Fitting an antibody to riboflavin synthase

A surface where helices meet a beta strand poses a mixed chemical problem. Exposed backbone groups need hydrogen-bond partners, nonpolar side chains need cover, and charges need compensation for any water they lose. Riboflavin synthase presents such a surface to the antibody variable fragment examined here. All structures are computed, and each effect comes from comparing predicted interfaces, with nothing measured.

Target sequence: MKRIGIADTTFARVDMARAAVSTIKKEASVQIVRYTVPGIKDLPVAAKRLLEEDDCDIVIALGMPGPADKDKMCAHEASSGLIMAQLMTNKHILEVFVHEDEAKDEKTLAWLAEKRTAEHALNALSLVFHPQTLTRLAGTGQRQGYEDAGPIEGGSAGYPGH

Starting antibody: VH: EVQLVQSGAEVKKPGSSVKVSCKASGYTSPYFAIHWVRQAPGQGLEWIGEIQTVNGETNYNQKFKDRATLTVDKSTSTAYMELSSLRSEDTAVYYCARLSAFSADEDAEYIWGQGTLVTVSS VL: DIQMTQSPSSVSASVGDRVTITCKASQGIKNDLAWYQQKPGKSPKLLIYATGNRQSGVPSRFSDSGSGTDFTLTISSLQPEDFATYFCQQLRSDRITFGGGTKVEIK

Numbering is sequential along each chain and follows no antibody scheme. Antibody residues are marked heavy or light, and unmarked residues belong to the target. Each candidate makes one substitution in the reference, the best design so far, and is compared with it.

At the start, the first heavy-chain loop lies along Glu27 to Ser29, the second meets Phe129 and His130, and the third spans Lys25 to Ile32. The light chain faces a charged patch containing Arg3, Asp54 and Asp55.

The first candidate, heavy Phe32Met, comes out ahead in the prediction. The ring in this first-loop position rests against Ser29, which methionine only grazes. Ser29 also gains a hydrogen bond from the backbone of heavy Ala33 and loses one from heavy Ser100. A flexible side chain may let the neighboring backbone settle closer. This candidate becomes the reference.

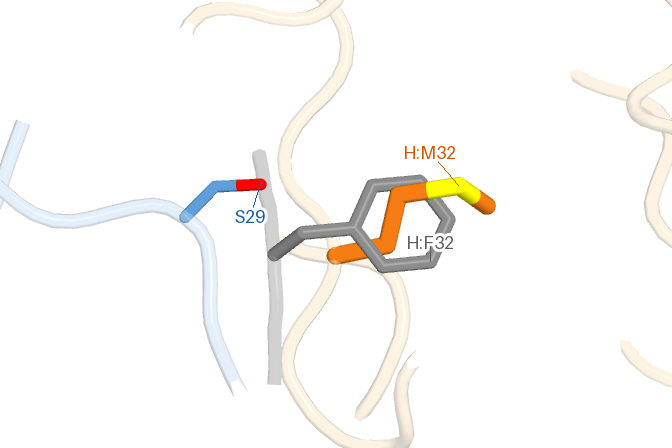
Heavy Phe32Met beside target Ser29, with the old side chain gray, the new one orange and the target blue. In every panel, a dashed line is a polar contact in that particular model; only those that persist from model to model count as bonds in the text.

Next door, heavy Ala33His is predicted to bind worse. Histidine presses against Ala28, Ser29 and Phe129 but lacks alanine's backbone bond to Ser29. Although new polar contacts form elsewhere, backbone bonds from heavy Tyr31 to Ser29 and heavy Ala101 to Ile32 disappear, suggesting that the ring displaces the loops.

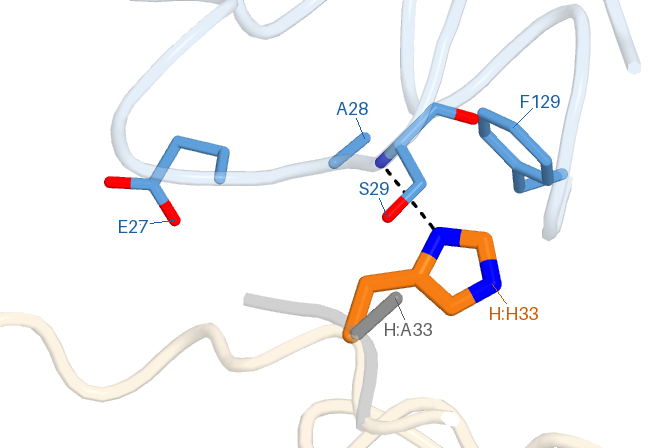
Heavy Ala33His near target Ala28, Ser29 and Phe129, with the old binder laid onto the new pose.

Heavy Ala33Leu also gives weaker predicted binding. Leucine keeps the bond to Ser29 and reaches Met1, but among other shifts heavy Ala101 loses its backbone pairing with Val30. Both larger residues disturb backbone bonds, so this position seems to suit a small side chain. Alanine stays.

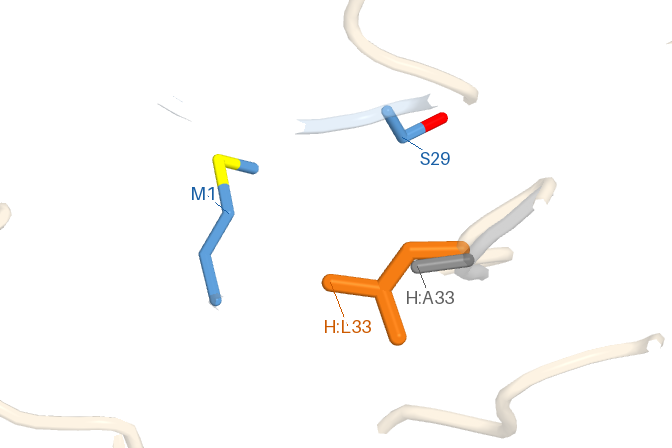
Heavy Ala33Leu with target Met1 and Ser29.

Heavy Tyr27Ser leaves predicted binding about the same. The tyrosine, early in the first loop, lies against Lys26 and hydrogen-bonds to its backbone, whereas serine makes no lasting contact. Those interactions apparently add little, and the reference is unchanged.

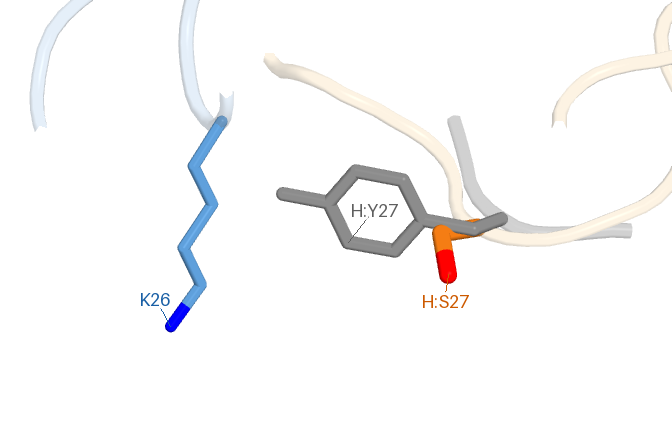
Heavy Tyr27Ser beside target Lys26.

In the second loop, heavy Glu50Trp comes out behind in the prediction. Glutamate hydrogen-bonds to the backbone of Met1, while tryptophan merely brushes that residue. The indole cannot accept a hydrogen bond as a carboxylate does, and it seems to offer little packing in return.

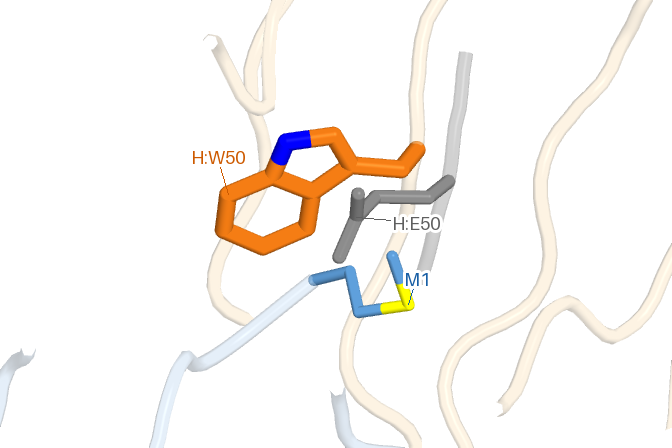
Heavy Glu50Trp beside target Met1.

With heavy Phe102Asp, predicted binding is far weaker. This third-loop phenylalanine lies against Lys25 and Ile32, where the lysine's methylene groups and the isoleucine offer nonpolar surface. The variant cannot be placed reliably on the target, so its contacts are unknown. Losing the ring and bringing a carboxylate toward hydrocarbon are both plausible costs.

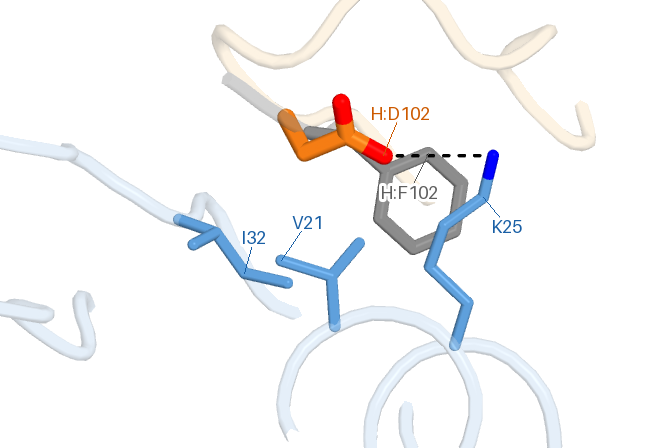
Heavy Phe102Asp with target Val21, Lys25 and Ile32.

Heavy Tyr31Leu is predicted to bind far worse. From the first loop, tyrosine contacts Glu27, Ala28, Leu125 and Phe129, while its backbone pairs with those of Glu27 and Ser29. It thus bridges two stretches distant in the target's sequence. Leucine yields no dependable binding geometry, which suggests that hydrophobicity alone is insufficient here.

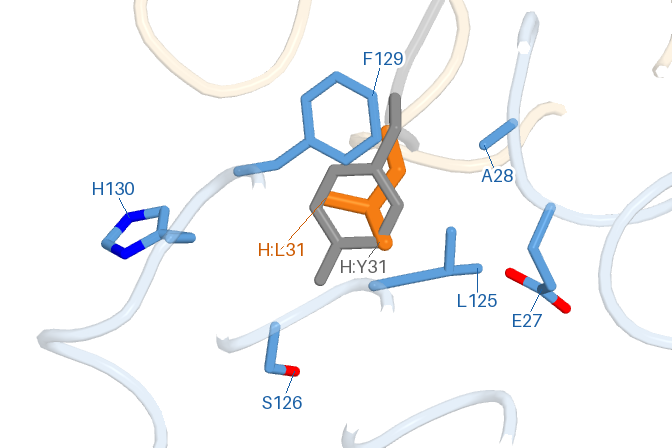
Heavy Tyr31Leu among target Glu27, Ala28, Leu125 and Phe129.

Light Ile96Leu, in the third light-chain loop, is predicted to bind better. Neither isomer touches the target steadily, and the only contact gained is between light Arg92 and Asp55. Moving the side chain's branch point may adjust the loop, but the contacts do not establish a cause. The substitution joins heavy Phe32Met in the reference.

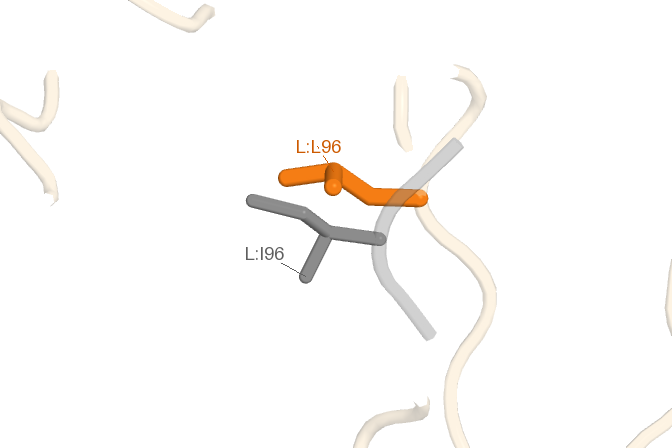
Light Ile96Leu, with no target residue close enough to be drawn.

Heavy Ser100Trp falls behind this new reference in the prediction. Serine in the third loop touches Ser29; tryptophan covers Lys25, Ala28 and Ser29 and hydrogen-bonds to Ser29 and the Ala28 backbone. However, heavy Leu99 loses its packing against Met1, as does light Arg92 against Asp55. The bulk may shift the wider interface, so added local contact need not be a net gain.

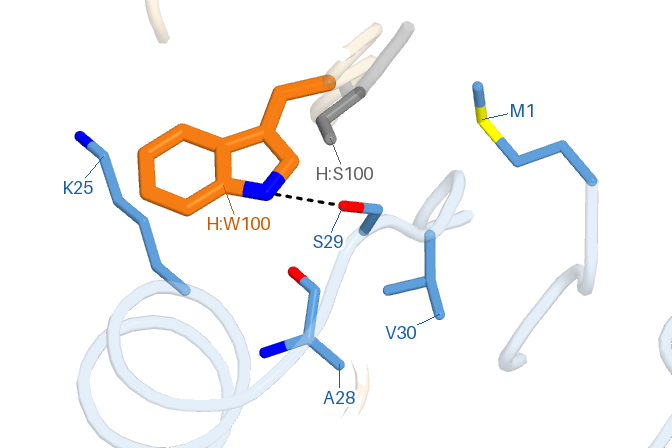
Heavy Ser100Trp with target Lys25, Ala28 and Ser29.

Farther along that loop, heavy Glu106Tyr comes out about level in the prediction. A salt bridge to Lys25 gives way to packing against Arg18 and Val21 and a hydrogen bond to Arg34, with gains and losses elsewhere. The two arrangements seem to be of similar worth, and glutamate is retained.

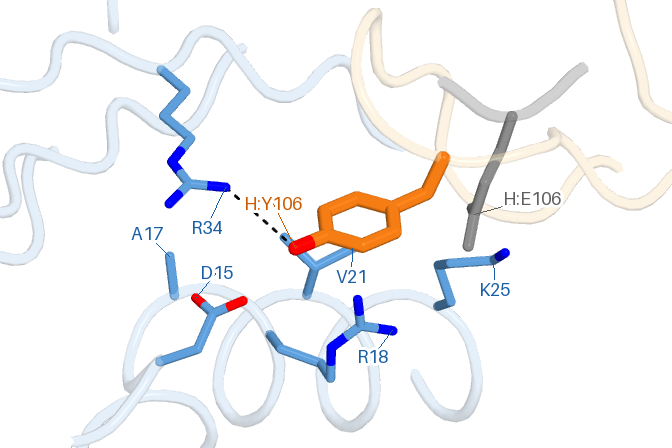
Heavy Glu106Tyr among target Arg18, Val21, Lys25 and Arg34.

Predicted binding is far weaker for heavy Tyr31Ser. Serine has a hydroxyl but is too short to replace tyrosine's packing against Leu125 and Phe129, and the variant's placement is uncertain. Together with the leucine result, this points to a need for the reach and flat face of the aromatic side chain.

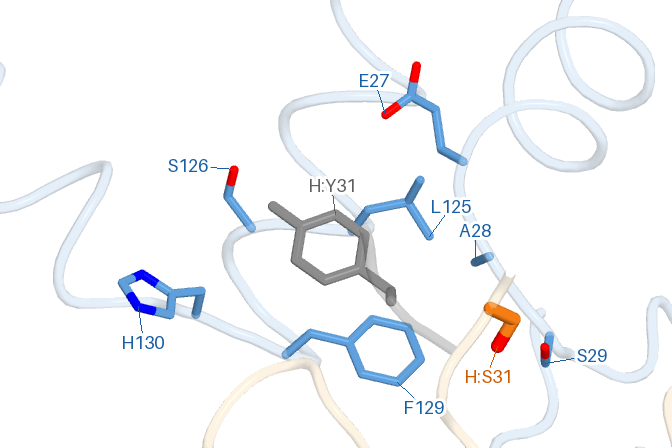
Heavy Tyr31Ser laid onto the earlier design's pose, near target Glu27, Ala28, Leu125 and Phe129.

Heavy Pro30Glu makes little difference to predicted binding. Proline rests against target Glu27, whereas the new residue pairs with it backbone to backbone. One modest contact apparently replaces another, and proline remains in the first loop.

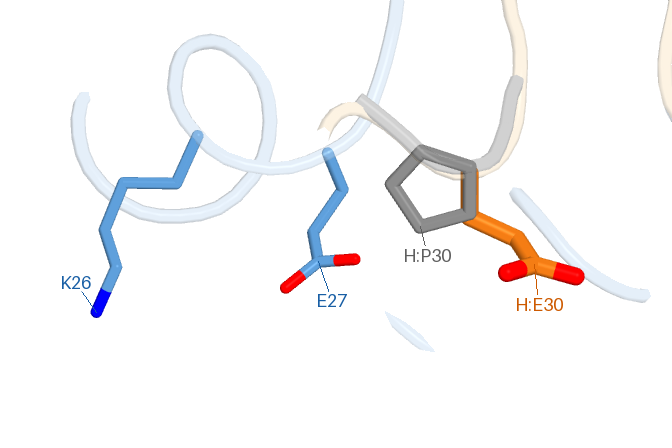
Heavy Pro30Glu with target Lys26 and Glu27.

Heavy Leu99Pro comes out far ahead in the prediction. Near the base of the third loop, leucine's contact with Met1 is replaced by a backbone hydrogen bond to Ser29. Proline has no amide hydrogen, so its carbonyl must be the acceptor, and its ring may hold the loop in a favorable shape.

The first loop adjusts too. Heavy Tyr31 gains a hydrogen bond to Ser126, while Glu27 loses contact with heavy Pro30 and heavy Tyr31 but gains a bond from heavy Ser29 and packing from heavy Met32. The benefit may therefore be spread over both loops. This candidate becomes the reference.

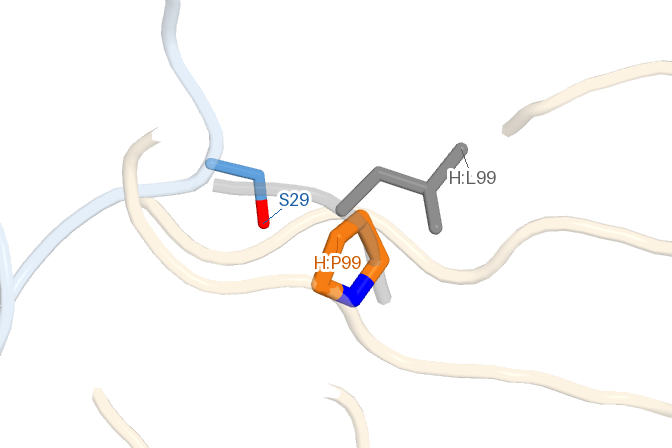
Heavy Leu99Pro beside target Ser29, with the old binder laid onto the new pose.

Heavy Glu50Arg is predicted to bind worse. Glutamate now only skims Met1, and arginine finds no steady partner, so direct contacts explain little. Since tryptophan also falls behind, the position may disfavor extra bulk or benefit from a negative charge.

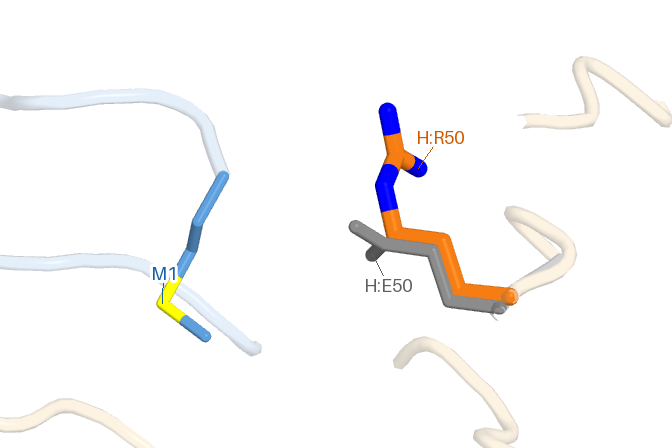
Heavy Glu50Arg near target Met1.

For light Arg92Met, predicted binding is much weaker. This third-loop arginine forms a salt bridge with Asp55 despite lying near the like charge of Arg3. Methionine removes that repulsion but hardly reaches Asp55, and the third heavy-chain loop loses some packing against Val21, Ser22 and Ile24. The salt bridge may help orient the whole antibody.

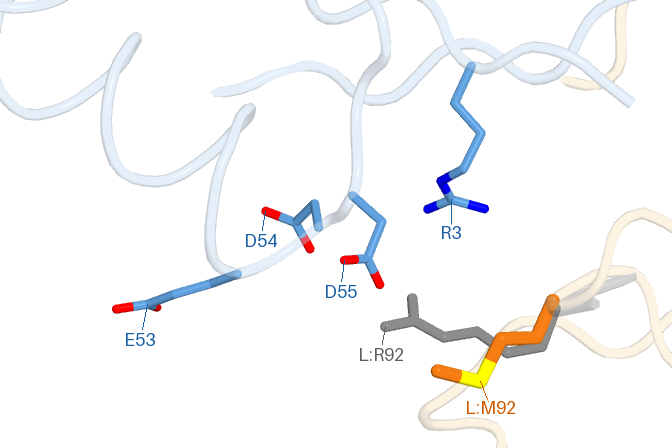
Light Arg92Met among target Arg3, Glu53, Asp54 and Asp55.

Light Asp32Gln, in the first light-chain loop, is predicted to bind about as well as the reference. Its salt bridge with Arg3 becomes a hydrogen bond, and the backbones of light Leu91 and light Arg92 also engage Arg3, while light Asp94 loses a bond to Met1. Neutral polar groups apparently compensate for the charge. Aspartate is kept.

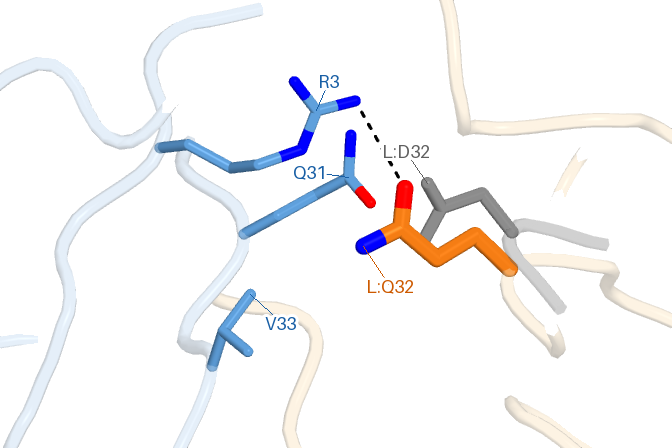
Light Asp32Gln with target Arg3, Gln31 and Val33.

Heavy Gln52Ile roughly ties with the reference in the prediction and is not carried forward. Both side chains lie against Phe129, so this second-loop contact seems not to need the amide. Elsewhere, heavy Glu57 gains a salt bridge to Lys2 and heavy Ala101 loses contact with Ile24.

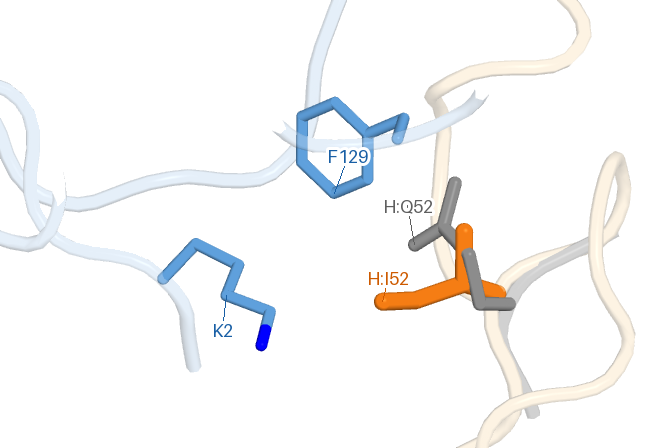
Heavy Gln52Ile with target Lys2 and Phe129.

The best design overall combines heavy Phe32Met, heavy Leu99Pro and light Ile96Leu. It is predicted to bind far better than the start, and its interface is modelled with confidence.

Final antibody: VH: EVQLVQSGAEVKKPGSSVKVSCKASGYTSPYMAIHWVRQAPGQGLEWIGEIQTVNGETNYNQKFKDRATLTVDKSTSTAYMELSSLRSEDTAVYYCARPSAFSADEDAEYIWGQGTLVTVSS VL: DIQMTQSPSSVSASVGDRVTITCKASQGIKNDLAWYQQKPGKSPKLLIYATGNRQSGVPSRFSDSGSGTDFTLTISSLQPEDFATYFCQQLRSDRLTFGGGTKVEIK

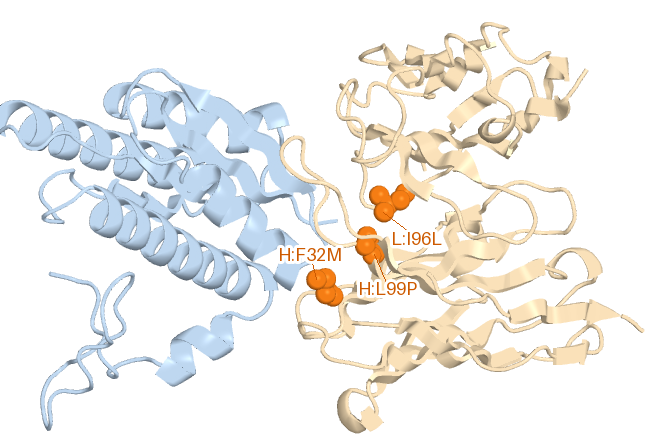
The final complex, with the target pale blue, the binder pale orange and side chains that differ from the start as orange spheres.

Against this target, the predictions favor loops whose backbones can bond along the stretch from Ala28 to Ile32. In the final model, heavy Tyr31, heavy Ala33 and heavy Pro99 all engage Ser29 through their backbones. The preferred side chains around it are methionine at heavy 32, a small residue at heavy 33 and proline at heavy 99. Leucine at light 96 seems to help indirectly.

The predictions also favor aromatic residues at heavy 31 and heavy 102, and a positive charge at light 92. Heavy Tyr31 covers Ala28, Leu125 and Phe129. Heavy Phe102, which in the final model lies against Met1, pairs its backbone with Val30 and Ile32, and light Arg92 meets Asp55. Heavy positions 27, 30, 52 and 106 and light position 32 each tolerate the one alternative tried. The changes to avoid are removing either of those aromatic rings, neutralizing light Arg92, and adding bulk at heavy positions 33, 50 or 100.